The nanobody covered a patch of the immunity protein Imm1, from Micromonosporaceae, made up of β-strands, their neighbouring loops and part of a helix. All structures and outcomes here were computed, and none was confirmed by experiment.

Target: MVGDGVREIHGLPDDMYGHVVETDGAVVQFMLGGGQEPETVDNVDAHIYLDDGAHRYATFFTLDAVREILNKDARTGETGGGRYFWCSDQVIVPEPGVAAMVAAVDEMIRSGDIEVMCSRIEAPEEDGTA

Starting binder: QVQLQESGGGLVQAGGSLRLSCAAAGRTSSIKIVGWFRQAPGKEREFVGTMNRQSRNAYYADSVKGRFIISRDNAKNTVYLQMNSLKPEDTAVYYCAATDSFIFSERQDLYWGQGTQVTVSS

Here is the predicted structure of the unmutated complex.
């Protein structure tokens, strides 16, 4: 990584697992599951650790991934048989793969949208540096 | 305020399959993540996998990746762990756990089930 995204960030887990990408403003931990690859994943949760110590949560989808959820709900009866999709921390990206998701994170940081679009996770044991 | 009950454990030959169930009762609407841990005799309890209830996304430990599948049936308020291609190393007590936050870790206050035994014979 080039730039200032590699510095010490308080509150990072000691045992960061999944697929971790460092960007110019954050460390992003993608929670890749079995059978998911970084290049093709189309529905994945992510922890976003910002340089200022804030911890955000986002759930990335492609439109195809959302469609599959609605179709499954129609078969199972969930959401009234697929009448809606809702995810409070959703970020819809145009292409599968973490590259598109990282690009979205970078833009959300640059624009300031990340402060309103992704749930903040509270850190109960912060030492007061925030 | 949330009660979790696992079921479906038992004895199975290596290469076989089992499906565990985790039924939730009580104030379940706030639960965001449901998942599984397991503990083999004489070993530390280890993470198996999770599912985000809103996104349906599941994440698995490397040791079970590709063999275990978490699914759900919200009408029954139940999460399942489908375990395929079982190995003797999968022998453990399996625990269901849940949280109303996005952090699924033993270091947090999780709701816990009582556990169900899975034994895989060679």
């Amino acid at each position: 990584m080039v730039g200032d995204g590699v510095r010490e960030i308080h509150g990072l887990p000691d045992d960061m697992y999944g697929h971790v990408v460092e960007t110019d403003g954050a460390v992003v931990q993608f929670m890749l599951g079995g059978g998911q690859e970084p290049e093709t994943v189309d529905n994945v949760d992510a922890h976003i650790y910002l340089d200022d110590g804030a911890h955000r949560y986002a759930t990335f989808f492609t439109l195809d991934a959302v469609r599959e959820i609605l179709n499954k709900d129609a078969r199972t009866g969930e959401t009234g048989g697929g009448r809606y999709f809702w995810c409070s921390d959703q970020v819809i990206v145009p292409e599968p793969g973490v590259a598109a998701m990282v690009a979205a994170v970078d833009e959300m940081i640059r624009s300031g949208d990340i402060e309103v679009m992704c749930s903040r996770i509270e850190a109960p044991e912060e030492d007061g540096t925030a | 305020q949330v009660q979790l009950q696992e079921s479906g454990g038992g004895l199975v030959q290596a290469g076989g399959s089992l499906r565990l169930s985790c039924a939730a009762a009580g104030r379940t609407s706030s639960i965001k993540i449901v998942g599984w841990f397991r503990q083999a005799p004489g070993k530390e309890r280890e993470f198996v996998g999770t599912m985000n209830r809103q996104s349906r996304n599941a994440y698995y430990a490397d040791s079970v990746k590709g063999r275990f599948i978490i699914s759900r049936d919200n009408a029954k308020n139940t999460v399942y762990l489908q375990m395929n291609s079982l190995k003797p190393e999968d022998t453990a007590v399996y625990y269901c756990a849940a949280t109303d936050s996005f952090i699924f870790s033993e270091r947090q206050d999780l709701y816990w089930g009582q556990g169900t035994q899975v034994t895989v014979s060679s």

Residues are numbered sequentially along each chain, not by an antibody scheme. At the start, the binder's CDR2 gathered around target D45, while its CDR3 rested against target Y57, D89 and I121. Each mutant was built on the best design so far, called the template, and compared with it.

## Mutant 1

The predicted effect of N57T and F102K on affinity was detrimental. In CDR2, threonine kept the hydrogen bond to target D45 but no longer packed against it. In CDR3, lysine formed a salt bridge with target D89 but gave up the phenylalanine's contact with I121, and the binder shifted. The new charge pair may not have repaid the lost packing.

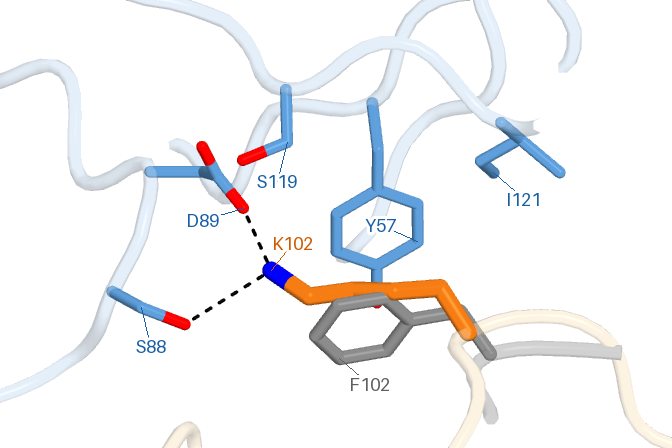
F102K near target Y57, D89 and I121, with the old side chain gray, the new one orange and target residues blue. Here and below, any dashes link polar atoms that lie close in one sampled model; the text goes by what most predictions agree on, which may be fewer bonds.

## Mutant 2

With I33V, S55R, F102L and F104W, predicted affinity fell far below the template's. No reliable complex emerged. Binder S55 had hydrogen-bonded to target N43 and D45, where arginine may have been too bulky, but the other mutations could also have contributed.

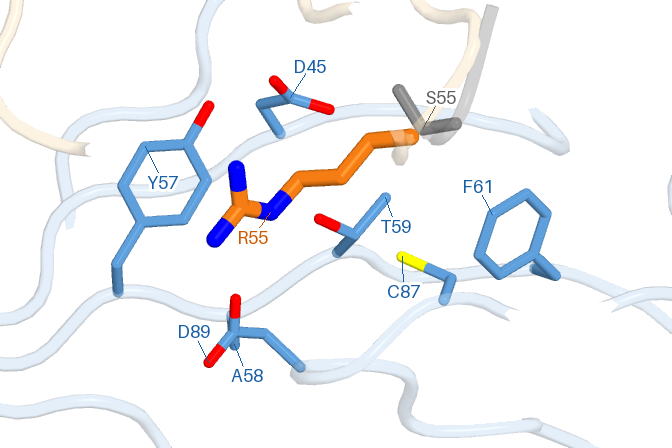
S55R laid onto the template's pose, near target D45, T59 and F61.

## Mutant 3

Y59F, F102W, R107S and Q108Y were predicted to favor complex formation, and this mutant became the template. Binder F59 kept the tyrosine's contacts with target Y17, M31 and L32 and added G18. In CDR3, tryptophan still packed against target Y57 and I121 and could also donate a hydrogen bond to D89. Binder S107 only grazed target P124, but Y108 lay against it and hydrogen-bonded to the E122 backbone. The wider CDR3 footprint plausibly helped, though no mutation was isolated.

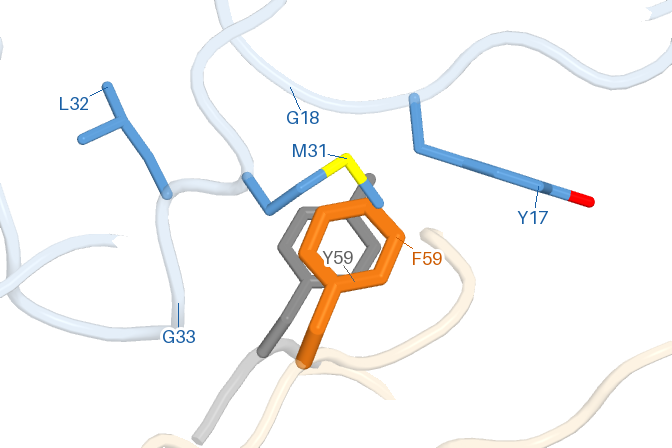
Y59F beside target Y17, G18, M31 and L32.

## Mutant 4

For S55H, F59L, S107G and Y108F, the predicted result was a large loss in binding. The binder found no dependable placement. Histidine may have crowded the serine's site beside target D45, and phenylalanine lacked the hydroxyl that could bond to the target E122 backbone.

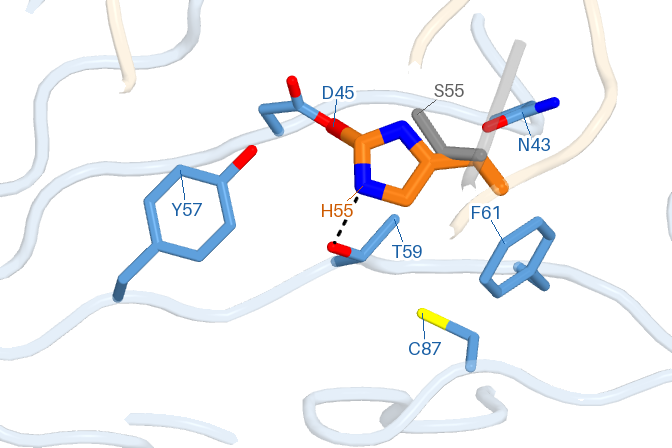
S55H among target N43, D45, T59 and F61.

## Mutant 5

The binder was changed by Q54Y, S55L, R56L and F59Y, and severe impairment of binding was predicted. Binder Y54 lost the glutamine's hydrogen bonds to target S88, L55 lost the serine's bond to D45, and L56 lost the arginine's salt bridges to D73 and E78. Binder Y59 stayed against target Y17, M31 and L32. Hydrophobic contact apparently could not replace CDR2's polar network.

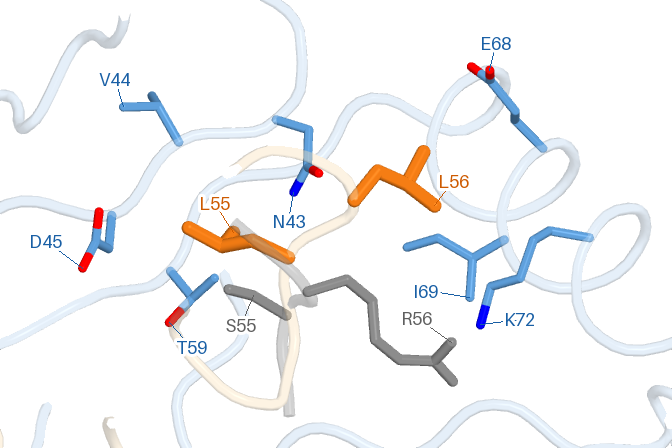
S55L and R56L near target N43, D45, E68 and I69.

## Mutant 6

The expected effect of S55D and S107V on affinity was strongly detrimental. No credible complex was obtained. Binder S107 had made little contact, whereas S55 had bonded to target D45. Placing a second carboxylate there seemed the likelier problem.

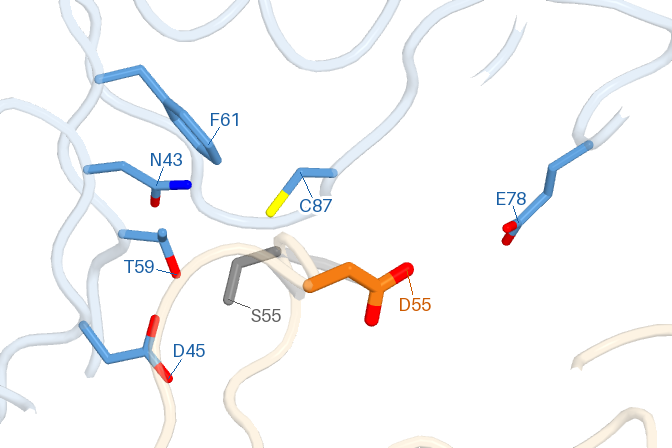
S55D laid onto the template's pose, near target N43, D45 and F61.

## Mutant 7

With S55G, W102Y, S107N and Y108D, predicted affinity dropped sharply, and the binder's position was uncertain. Glycine removed the hydroxyl that had faced target D45, tyrosine replaced the indole beside D89, and aspartate removed the ring against P124. Any of these could have mattered.

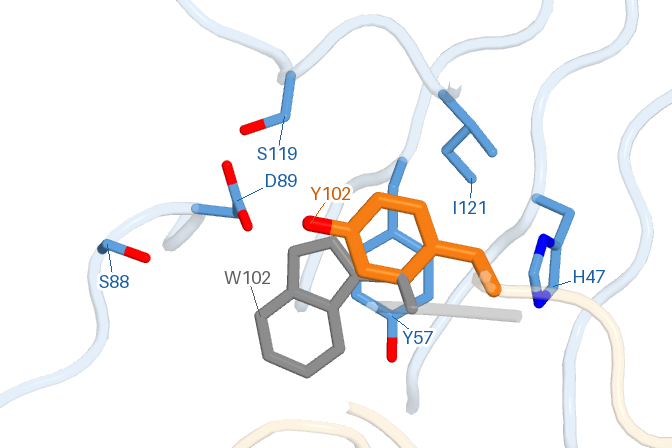
W102Y beside target Y57, D89 and I121.

## Mutant 8

R56L was predicted to disfavor complex formation. Arginine had packed against target I69 and formed salt bridges with D73 and E78, whereas leucine only brushed K72. The binder's framework R72 also came near target K72, a like charge. This single mutation suggested that the acidic patch rewarded a long, positive side chain.

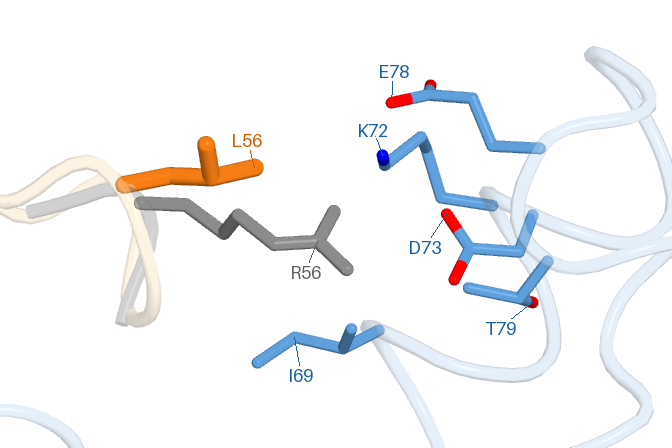
R56L near target I69, K72, D73 and E78.

## Mutant 9

For N52D and Y108L, the computed result was a large loss in binding, with no trustworthy arrangement of the chains. Binder N52 had hydrogen-bonded to target D45 and Y57, and aspartate would probably repel D45. Leucine also lacked the tyrosine's ability to bond to the target E122 backbone.

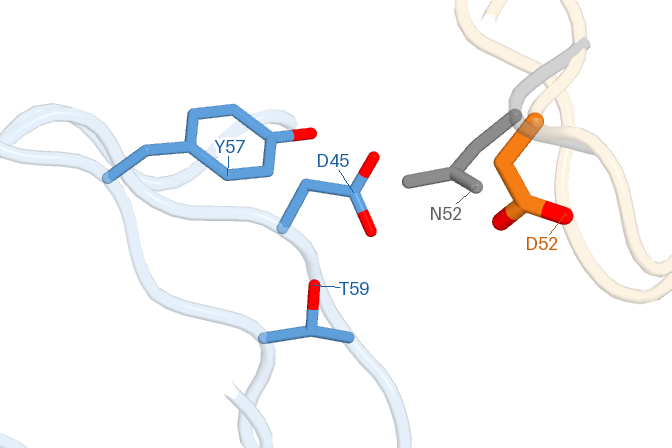
N52D laid onto the template's pose, near target D45, Y57 and T59.

## Mutant 10

The binder was changed by N57T and F59Y, and impaired binding was predicted. Threonine kept the hydrogen bond to target D45 but lost the one to N43. Tyrosine retained most of the phenylalanine's packing and bonded to the target G18 backbone. The shortened side chain at 57, shared with mutant 1, was a reasonable but unproven suspect.

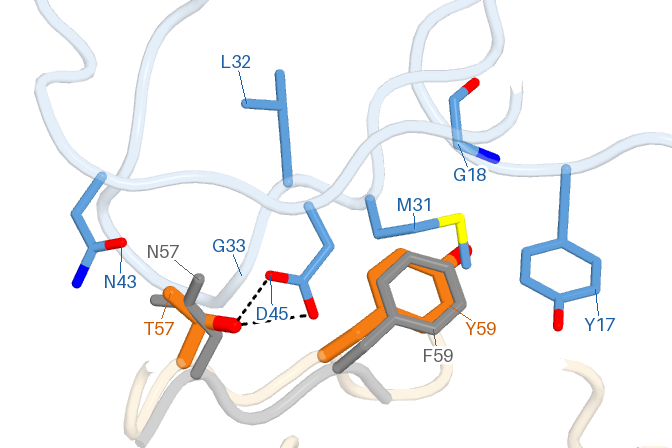
F59Y and N57T beside target Y17, G18, M31, N43 and D45.

## Mutant 11

Essentially no effect on affinity was expected from N52F, and the template was kept. Phenylalanine still packed against target D45 but lost the hydrogen bonds to D45 and Y57. The binder shifted, bringing its F59 against target G33 while shedding some other CDR2 contacts. Position 52 apparently could do without those bonds.

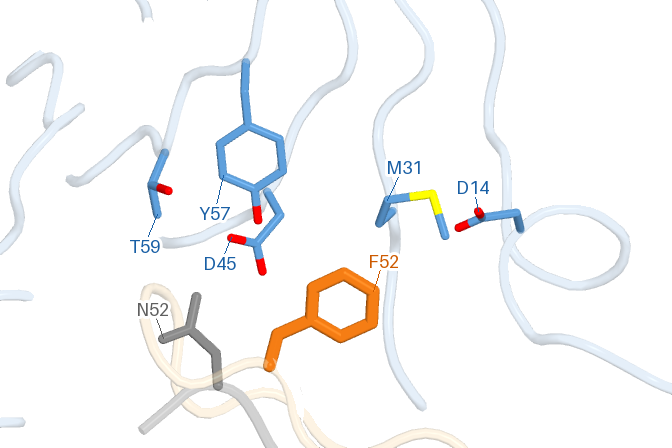
N52F near target M31, D45 and Y57.

## Mutant 12

With I103M and F104L, predicted affinity rose above the template's, and both were carried forward. Isoleucine had touched target I121, while the longer, flexible methionine reached H55. Neither residue at 104 made steady contact. Binder W102 and S107 gained packing against target D89 and P124, respectively, so CDR3 may have settled more closely.

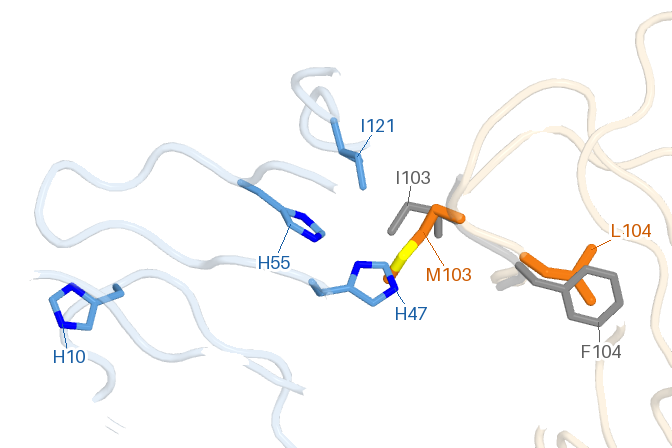
I103M and F104L with target H47, H55 and I121.

## Mutant 13

A58L was predicted to favor complex formation and joined the template. Both alanine and leucine scarcely reached target G33, so direct contact did not explain the gain. Binder R56 gained packing against target I69, and N57 against V44 and D45, hinting at an indirect effect on CDR2.

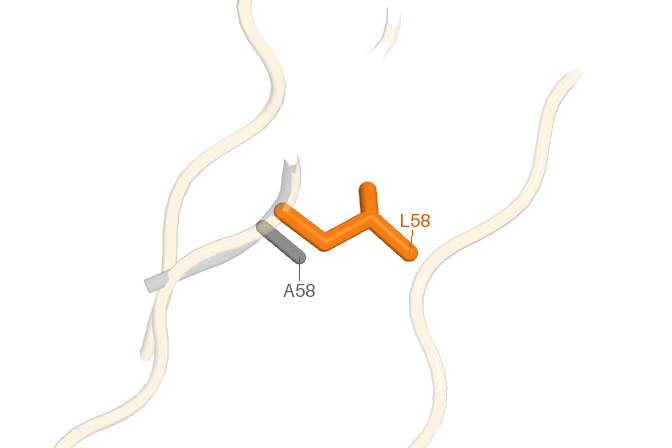
A58L, with no target residue close enough to be drawn.

## Mutant 14

For S55D, L58P, F59V and M103L, the predicted result was a large loss in binding. No convincing complex formed. Aspartate again replaced the serine facing target D45, and proline may have distorted CDR2. The shorter side chains at 59 and 103 also put contacts with target Y17 and H55 at risk.

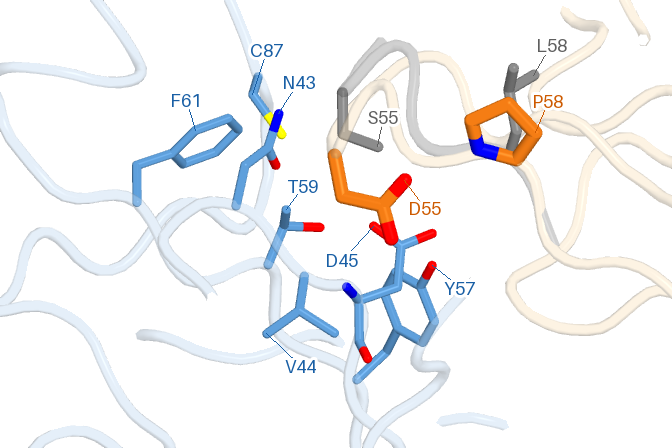
S55D and L58P laid onto the template's pose, near target N43, V44 and D45.

## Mutant 15

The binder was changed by N52K, and impaired binding was predicted. Lysine made a salt bridge with target D45 but lost the bond to Y57. Binder S55 also lost its hydrogen bond to D45, and N57 packed less closely. The lysine seemingly disturbed its neighbours' hold on that aspartate.

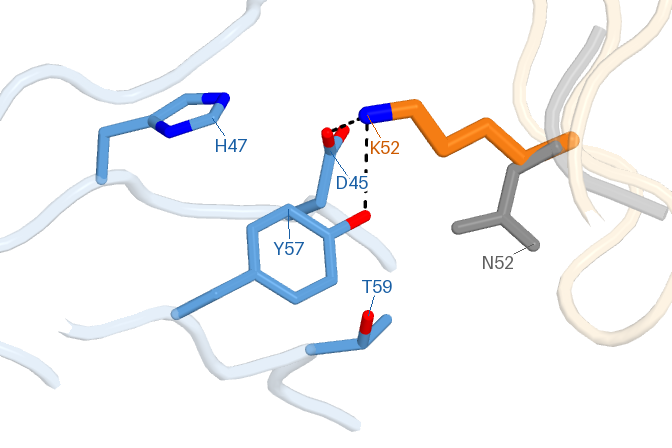
N52K near target D45, H47 and Y57.

## Mutant 16

Little or no effect on affinity was expected from F59L, and the template stood. Leucine kept the contact with target M31 but lost Y17, G18 and L32. The ring's broader coverage therefore appeared dispensable in this background.

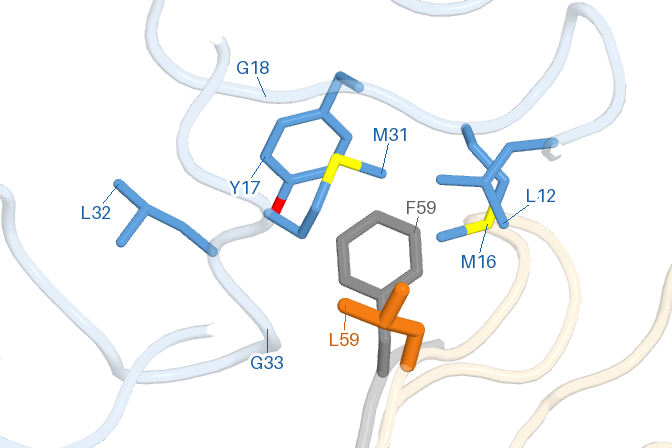
F59L beside target Y17, G18, M31 and L32.

## What the predictions favored

The best design was mutant 13, carrying A58L, Y59F, F102W, I103M, F104L, R107S and Q108Y. It was predicted to bind far better than the start, with moderate confidence in its modelled interface.

Final binder: QVQLQESGGGLVQAGGSLRLSCAAAGRTSSIKIVGWFRQAPGKEREFVGTMNRQSRNLFYADSVKGRFIISRDNAKNTVYLQMNSLKPEDTAVYYCAATDSWMLSESYDLYWGQGTQVTVSS

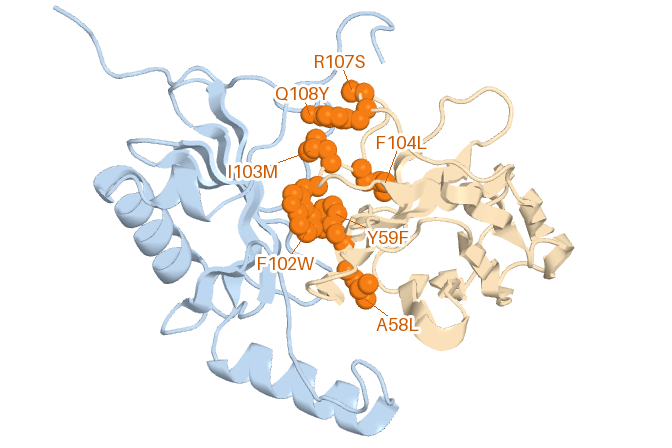
The whole final complex, with the target pale blue, the binder pale orange and the side chains that differ from the start as orange spheres.

The predictions favored a polar CDR2, with binder S55 and N57 bonding to target N43 and D45, Q54 bonding to S88, and a positive R56 meeting D73 and E78. Every mutant that replaced S55 fared far worse, although each carried other mutations. Position 52 accepted asparagine or phenylalanine, position 59 accepted phenylalanine or leucine against target M31, and leucine beat alanine at 58.

In CDR3, they favored large side chains, gained only in combination: W102 against target Y57, D89 and I121, M103 against H55, and Y108 against P124 and the E122 backbone. They argued against replacing CDR2's polar contacts wholesale with hydrophobic ones, removing the charge at 56, or introducing charges beside target D45, even a complementary one.